The starting design is an antibody Fv that sits against the strands and loops in the N-terminal part of its target, a minor tail protein. All structures and binding outcomes here come from a model's predictions, and none has been measured in an experiment.

Target sequence: MLVRHVAVFDEFGNVHTFGPGDDVPGWARILITNPSVWDRVAESAEDDGPPPRSGKGSGEGPWRAYAAQKGVDVSEADGREEIIALLQAAGVSVE

Starting design: VH: EVQLQESGPSLVKPSQTLSLTCSVTGDSITSGFWNWIRKFPGNKLEYMGYIFYTGNTNYSPSLKSRISITRDTSKNQHYLQLNSVTSEDTATYYCASQRIRNSEGLRYWGQGTTLTVSS VL: DIVMTQSHKFMSTSVGHRVSITCKASQDVSFVVAWYQQKPGQSPKLLIYWADNRATGVPDRFTGSGSGTDFTLTISNVQSEDLADYFCQQGWSNSRTFGGGTKLEIK

Residues are numbered sequentially along each chain, not by an antibody scheme. Light Phe31, Val32, Trp50 and Trp92 cover a largely nonpolar patch of the target that includes Val6, Ala7, Val15 and Thr17. Heavy Phe33 and Phe52 lie against the target's turn from Phe9 to Gly13. In CDR-H3, heavy Ile100, Arg101 and Asn102 meet target Leu31, Thr33 and Asn34, while heavy Arg99 and Arg107 form salt bridges with target Glu76.

## Heavy N58Y

Heavy N58Y comes out ahead of the starting design in the prediction and becomes the current lead. Neither asparagine nor tyrosine keeps a consistent contact with the target from this CDR-H2 position. Elsewhere, heavy Arg107 loses its salt bridge with target Glu76, and light Arg96 its hydrogen bond to the backbone of target Gly13. The contacts do not explain the gain.

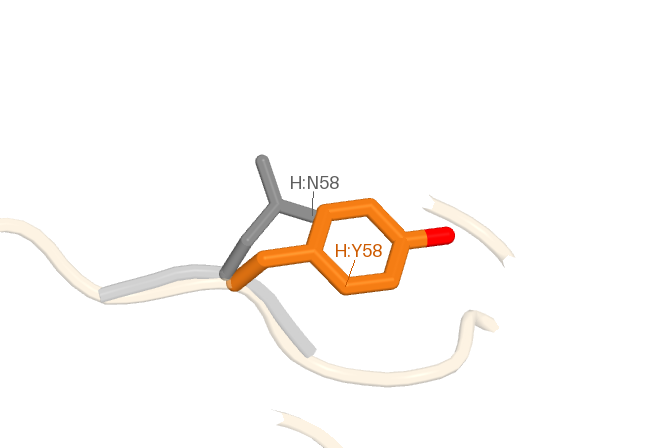
Heavy N58Y, with the old side chain in gray and the new one in orange; target residues, blue in close-ups, are too distant to appear here. Throughout, dashed lines are the polar contacts of just the one model drawn; some don't hold up in repeat predictions, and the text doesn't count them.

## Light F31M

With light F31M, the prediction falls far behind the current lead. Light Phe31, in CDR-L1, rests against target His5, Val6 and Thr17, and with methionine there the Fv cannot be placed reliably on the target. Methionine is hydrophobic but flexible, which suggests that this patch needs the broad, rigid face of a ring.

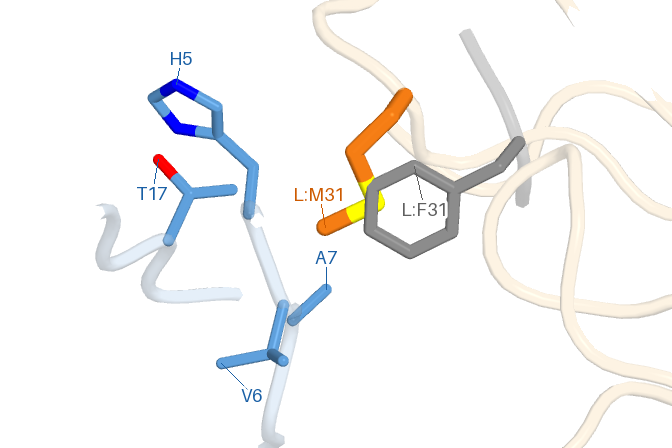
Light F31M beside target His5, Val6, Ala7 and Thr17.

## Heavy I100S

The heavy I100S variant also comes out far behind. In the current lead, this CDR-H3 isoleucine makes a nonpolar contact with target Leu31, whereas the serine variant yields no dependable model of the complex. A small, polar side chain probably cannot cover the leucine in the same way.

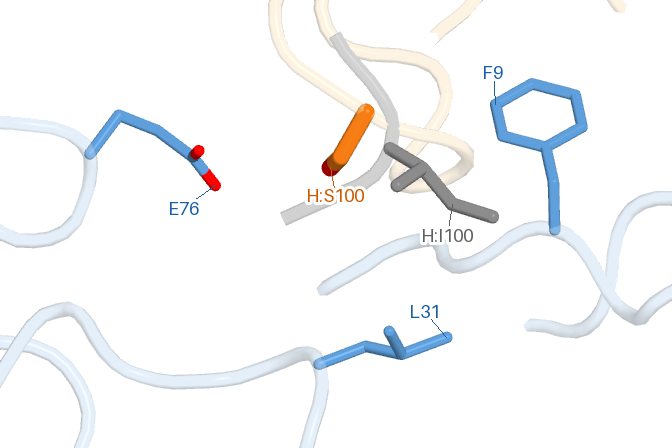
Heavy I100S on the earlier design's pose, with target Phe9, Leu31 and Glu76.

## Light F31T

Light F31T leaves the design far behind the current lead in the prediction. The ring that lay on target His5, Val6 and Thr17 is gone, and how the Fv docks becomes uncertain. Since neither short, branched threonine nor longer methionine substitutes for it, the size and flat shape of phenylalanine seem to matter.

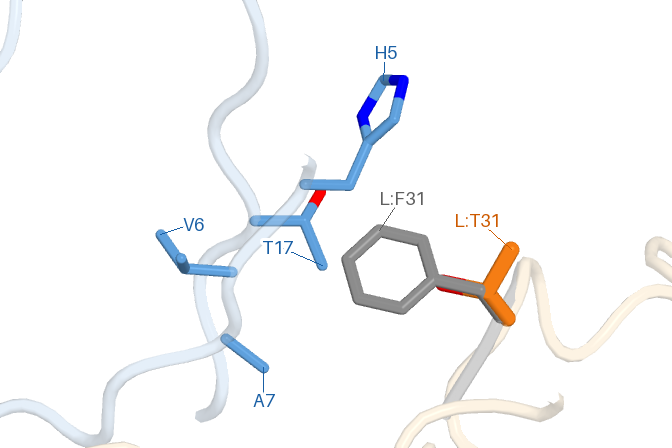
Light F31T on the earlier design's pose, near target His5, Val6, Ala7 and Thr17.

## Light S30V

Light S30V comes out about level with the current lead and is not kept. Serine and valine alike only graze target Thr17, although light Trp50 picks up a contact with target Phe9. This CDR-L1 position appears to lie at the rim of the interface, where extra nonpolar surface has little to cover.

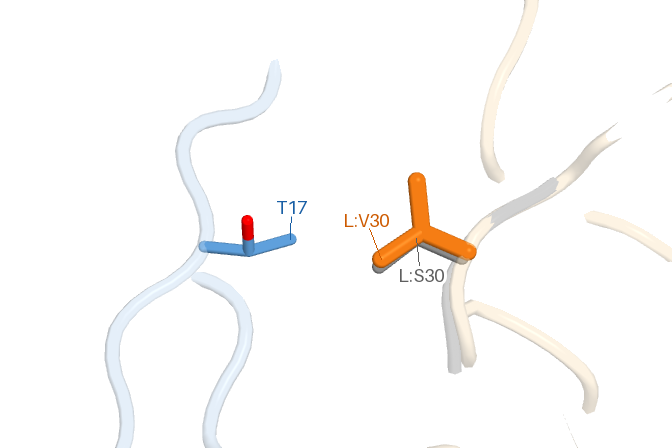
Light S30V next to target Thr17.

## Heavy N102D

The prediction puts heavy N102D ahead, and it joins N58Y in the current lead. Aspartate keeps the contacts that asparagine makes from CDR-H3. Its backbone hydrogen-bonds to that of target Leu31, and it nestles against target Thr33 and Asn34, bonding to their backbones and to the Thr33 side chain.

The two side chains are nearly the same shape, but a charged carboxylate is a stronger acceptor for backbone NH and hydroxyl groups, which may explain the gain. Added packing elsewhere may also help: heavy Arg101 on target Thr33, light Val32 on target Ala7, and light Trp50 on target Phe9.

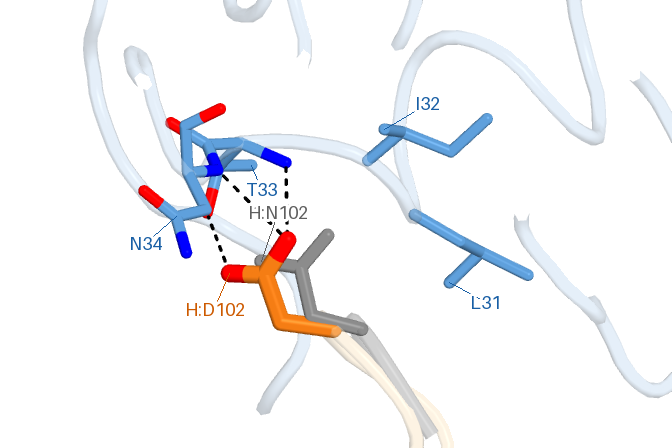
Heavy N102D with target Leu31, Ile32, Thr33 and Asn34.

## Heavy D102A

Heavy D102A drops far behind the current lead, and the prediction no longer settles on a bound arrangement. Alanine has no side-chain oxygen to take over the hydrogen bonds to target Thr33 and Asn34. Its backbone could in principle still pair with target Leu31, so the polar side chain is the likely anchor.

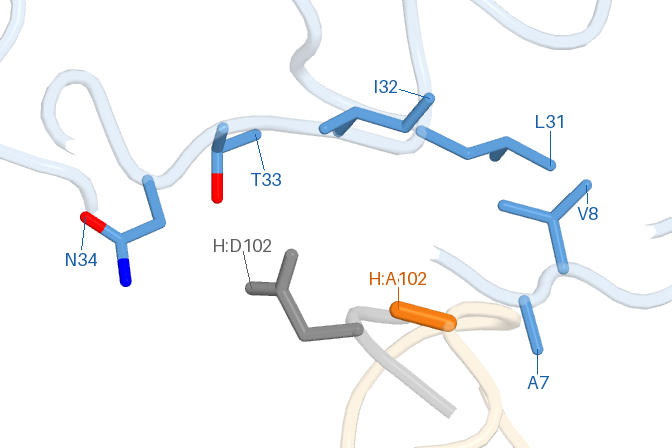
Heavy D102A among target Ala7, Val8 and Leu31 to Asn34.

## Heavy F52L

With heavy F52L, the design comes out neither ahead nor behind, so phenylalanine stays. In CDR-H2, heavy Phe52 lies against target Glu11, Phe12 and Gly13, and leucine retains all but Gly13.

Around it, heavy Tyr50 gains a hydrogen bond to the backbone of target Phe12, and heavy Thr54 and Asn56 bond to that of target Glu11. Meanwhile, heavy Arg101 parts from target Ser75, and light Val32 from target Ala7. These gains and losses may roughly cancel.

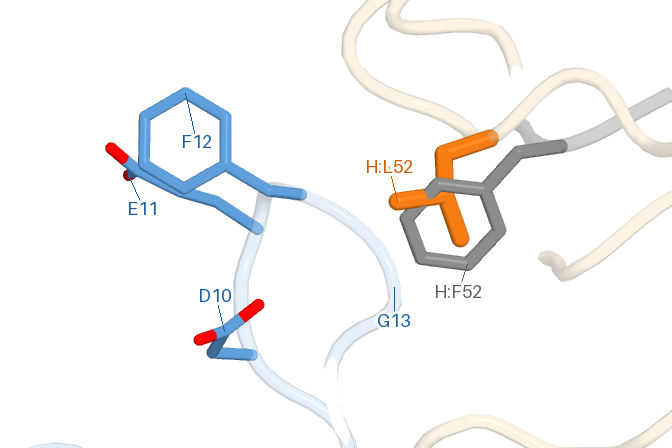
Heavy F52L beside target Asp10, Glu11, Phe12 and Gly13.

## Heavy D102F

The heavy D102F replacement lands far behind the current lead in the prediction. No trustworthy complex emerges, so the ring's contacts cannot be described. Phenylalanine cannot reproduce the side-chain hydrogen bonds to target Thr33 and Asn34, and it may crowd that loop. Taken with alanine, it suggests that nonpolar side chains suit this site poorly, whether small or large.

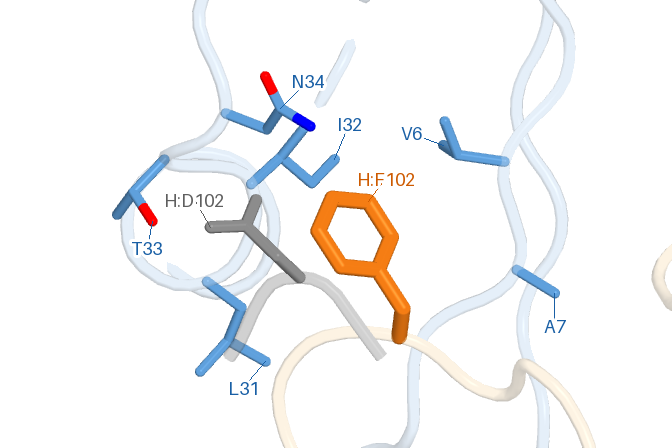
Heavy D102F with target Val6, Ala7 and Leu31 to Asn34.

## Light G91L

Light G91L comes out ahead and is carried forward with heavy N58Y and N102D. Like the glycine before it, this CDR-L3 leucine only brushes target Phe9 and Val15, and elsewhere heavy Arg101 loses its contact with target Ser75. Leucine might stiffen the loop or fill space beside the interface, but the contacts offer no clear explanation.

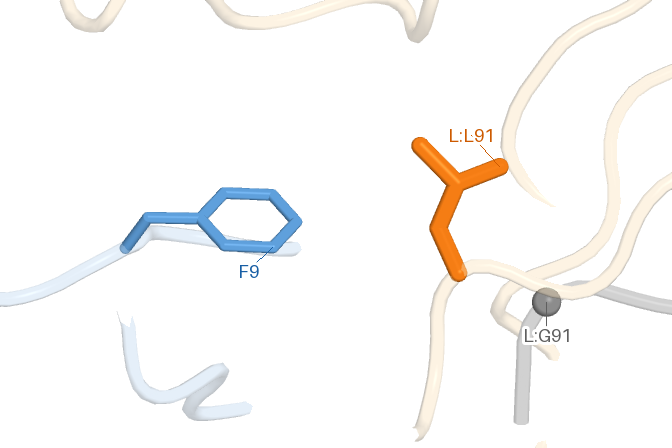
Light G91L near target Phe9.

## Heavy F52L with light Leu91 present

Repeated on the updated lead, heavy F52L again finishes about level in the prediction and is not adopted. This time leucine holds only target Phe12, giving up Glu11 and Gly13. Heavy Tyr53 and Thr54 come to rest on target Glu11, and Thr54 also hydrogen-bonds to its backbone. As before, neighbors in CDR-H2 seem to compensate for the smaller side chain.

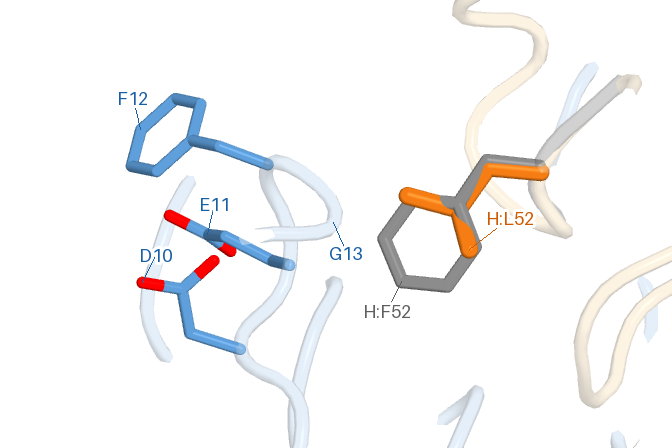
Heavy F52L against target Asp10, Glu11, Phe12 and Gly13.

## Heavy R101Y

Heavy R101Y roughly ties with the current lead, which keeps its arginine. The arginine leans on target Thr33, whereas tyrosine lies against target Ile30 and Leu31. One contact surface appears to be traded for another of similar value, so a positive charge does not look essential at this CDR-H3 position.

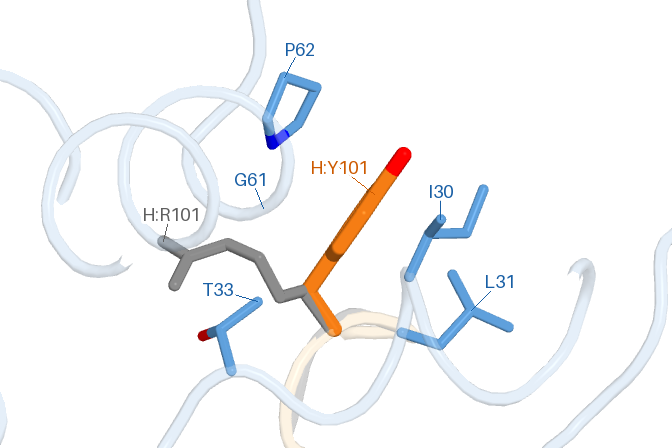
Heavy R101Y with target Ile30, Leu31, Thr33, Gly61 and Pro62.

## Light V32F

The prediction places light V32F far behind the current lead. Valine at this CDR-L1 position fits against target Ala7 and Val15, while the phenylalanine variant has no well-defined position on the target. Both side chains are nonpolar, so size is the likely problem: a ring may hold the loop away from the target's strands.

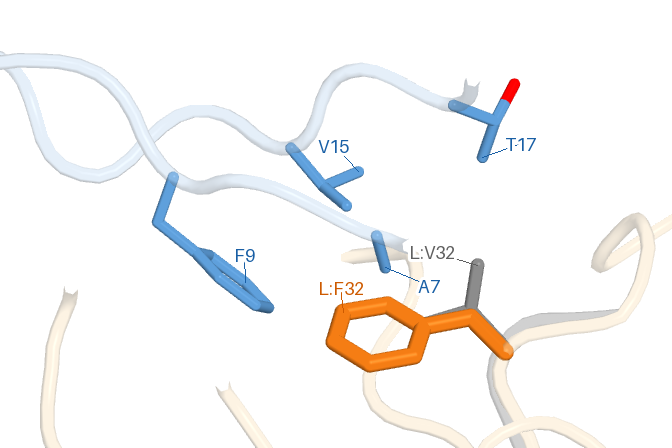
Light V32F on the earlier design's pose, with target Ala7, Phe9, Val15 and Thr17.

## Heavy D102Y

Heavy D102Y comes out behind, though by less than the alanine and phenylalanine variants did. Tyrosine hydrogen-bonds to target Asn34 and touches Asn34 and Ser75, but it loses the bonds to the target's backbone and to the Thr33 side chain.

Its neighbors rearrange. Heavy Arg101 exchanges packing on target Thr33 for a hydrogen bond from its own backbone, heavy Ser103 leaves target Phe9 and bonds to the backbone of target Ala7, and light Tyr49 bonds to target Asn34. The tyrosine hydroxyl may permit an alternative fit that phenylalanine cannot make, though a poorer one than aspartate's.

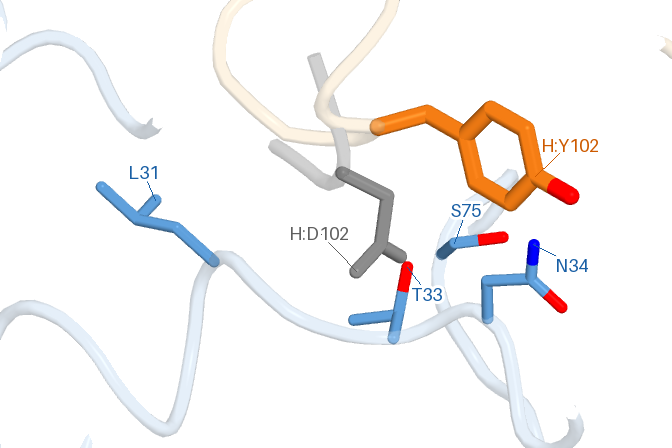
Heavy D102Y beside target Leu31, Thr33, Asn34 and Ser75.

## Heavy Y50V

Heavy Y50V falls behind the current lead in the prediction. In this comparison, neither side chain engages the target consistently from CDR-H2. Heavy Phe33 loses its contact with target Gly13, while heavy Tyr53 gains one with target Glu11 and light Leu91 with target Phe9. Direct contacts do not account for the setback, although the tyrosine may support nearby residues such as heavy Phe33.

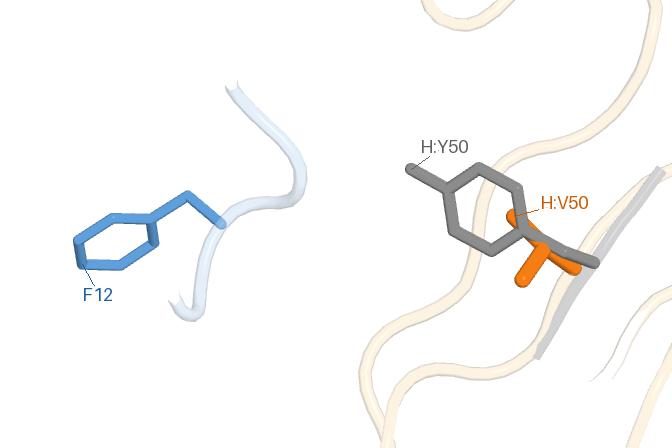
Heavy Y50V near target Phe12.

## The final design

The best design overall carries heavy N58Y, heavy N102D and light G91L. It comes out far ahead of the starting design in the prediction, and its interface is modelled with moderate confidence.

Final design: VH: EVQLQESGPSLVKPSQTLSLTCSVTGDSITSGFWNWIRKFPGNKLEYMGYIFYTGNTYYSPSLKSRISITRDTSKNQHYLQLNSVTSEDTATYYCASQRIRDSEGLRYWGQGTTLTVSS VL: DIVMTQSHKFMSTSVGHRVSITCKASQDVSFVVAWYQQKPGQSPKLLIYWADNRATGVPDRFTGSGSGTDFTLTISNVQSEDLADYFCQQLWSNSRTFGGGTKLEIK

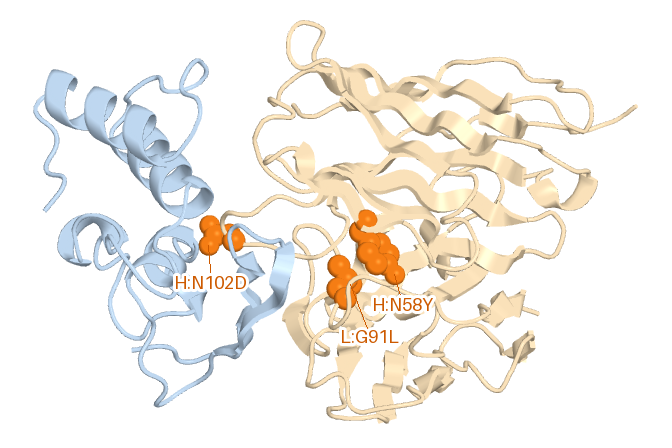
The whole final complex, with the target in pale blue, the binder in pale orange and the side chains that differ from the start as orange spheres.

## What this target wants from a binder

The predictions favor a compact hydrogen-bond acceptor at heavy 102, facing target Thr33 and Asn34, with aspartate ahead of asparagine. Nearby, they favor hydrophobic isoleucine at heavy 100 against target Leu31. On the light chain, they prefer an aromatic ring at 31 over target His5, Val6 and Thr17, and a small nonpolar side chain at 32 against target Ala7 and Val15. Heavy Phe33 and light Trp50 and Trp92 complete the aromatic cover, though no variant tests them.

Tyrosine at heavy 50 and 58 and leucine at light 91 are also favored, despite little direct contact. Light 30, heavy 52 and heavy 101 tolerate the replacements tried, without a clear gain. For predicted binding, the changes to avoid are alanine or an aromatic ring at heavy 102, a small polar residue at heavy 100, loss of the ring at light 31 or heavy 50, and added bulk at light 32.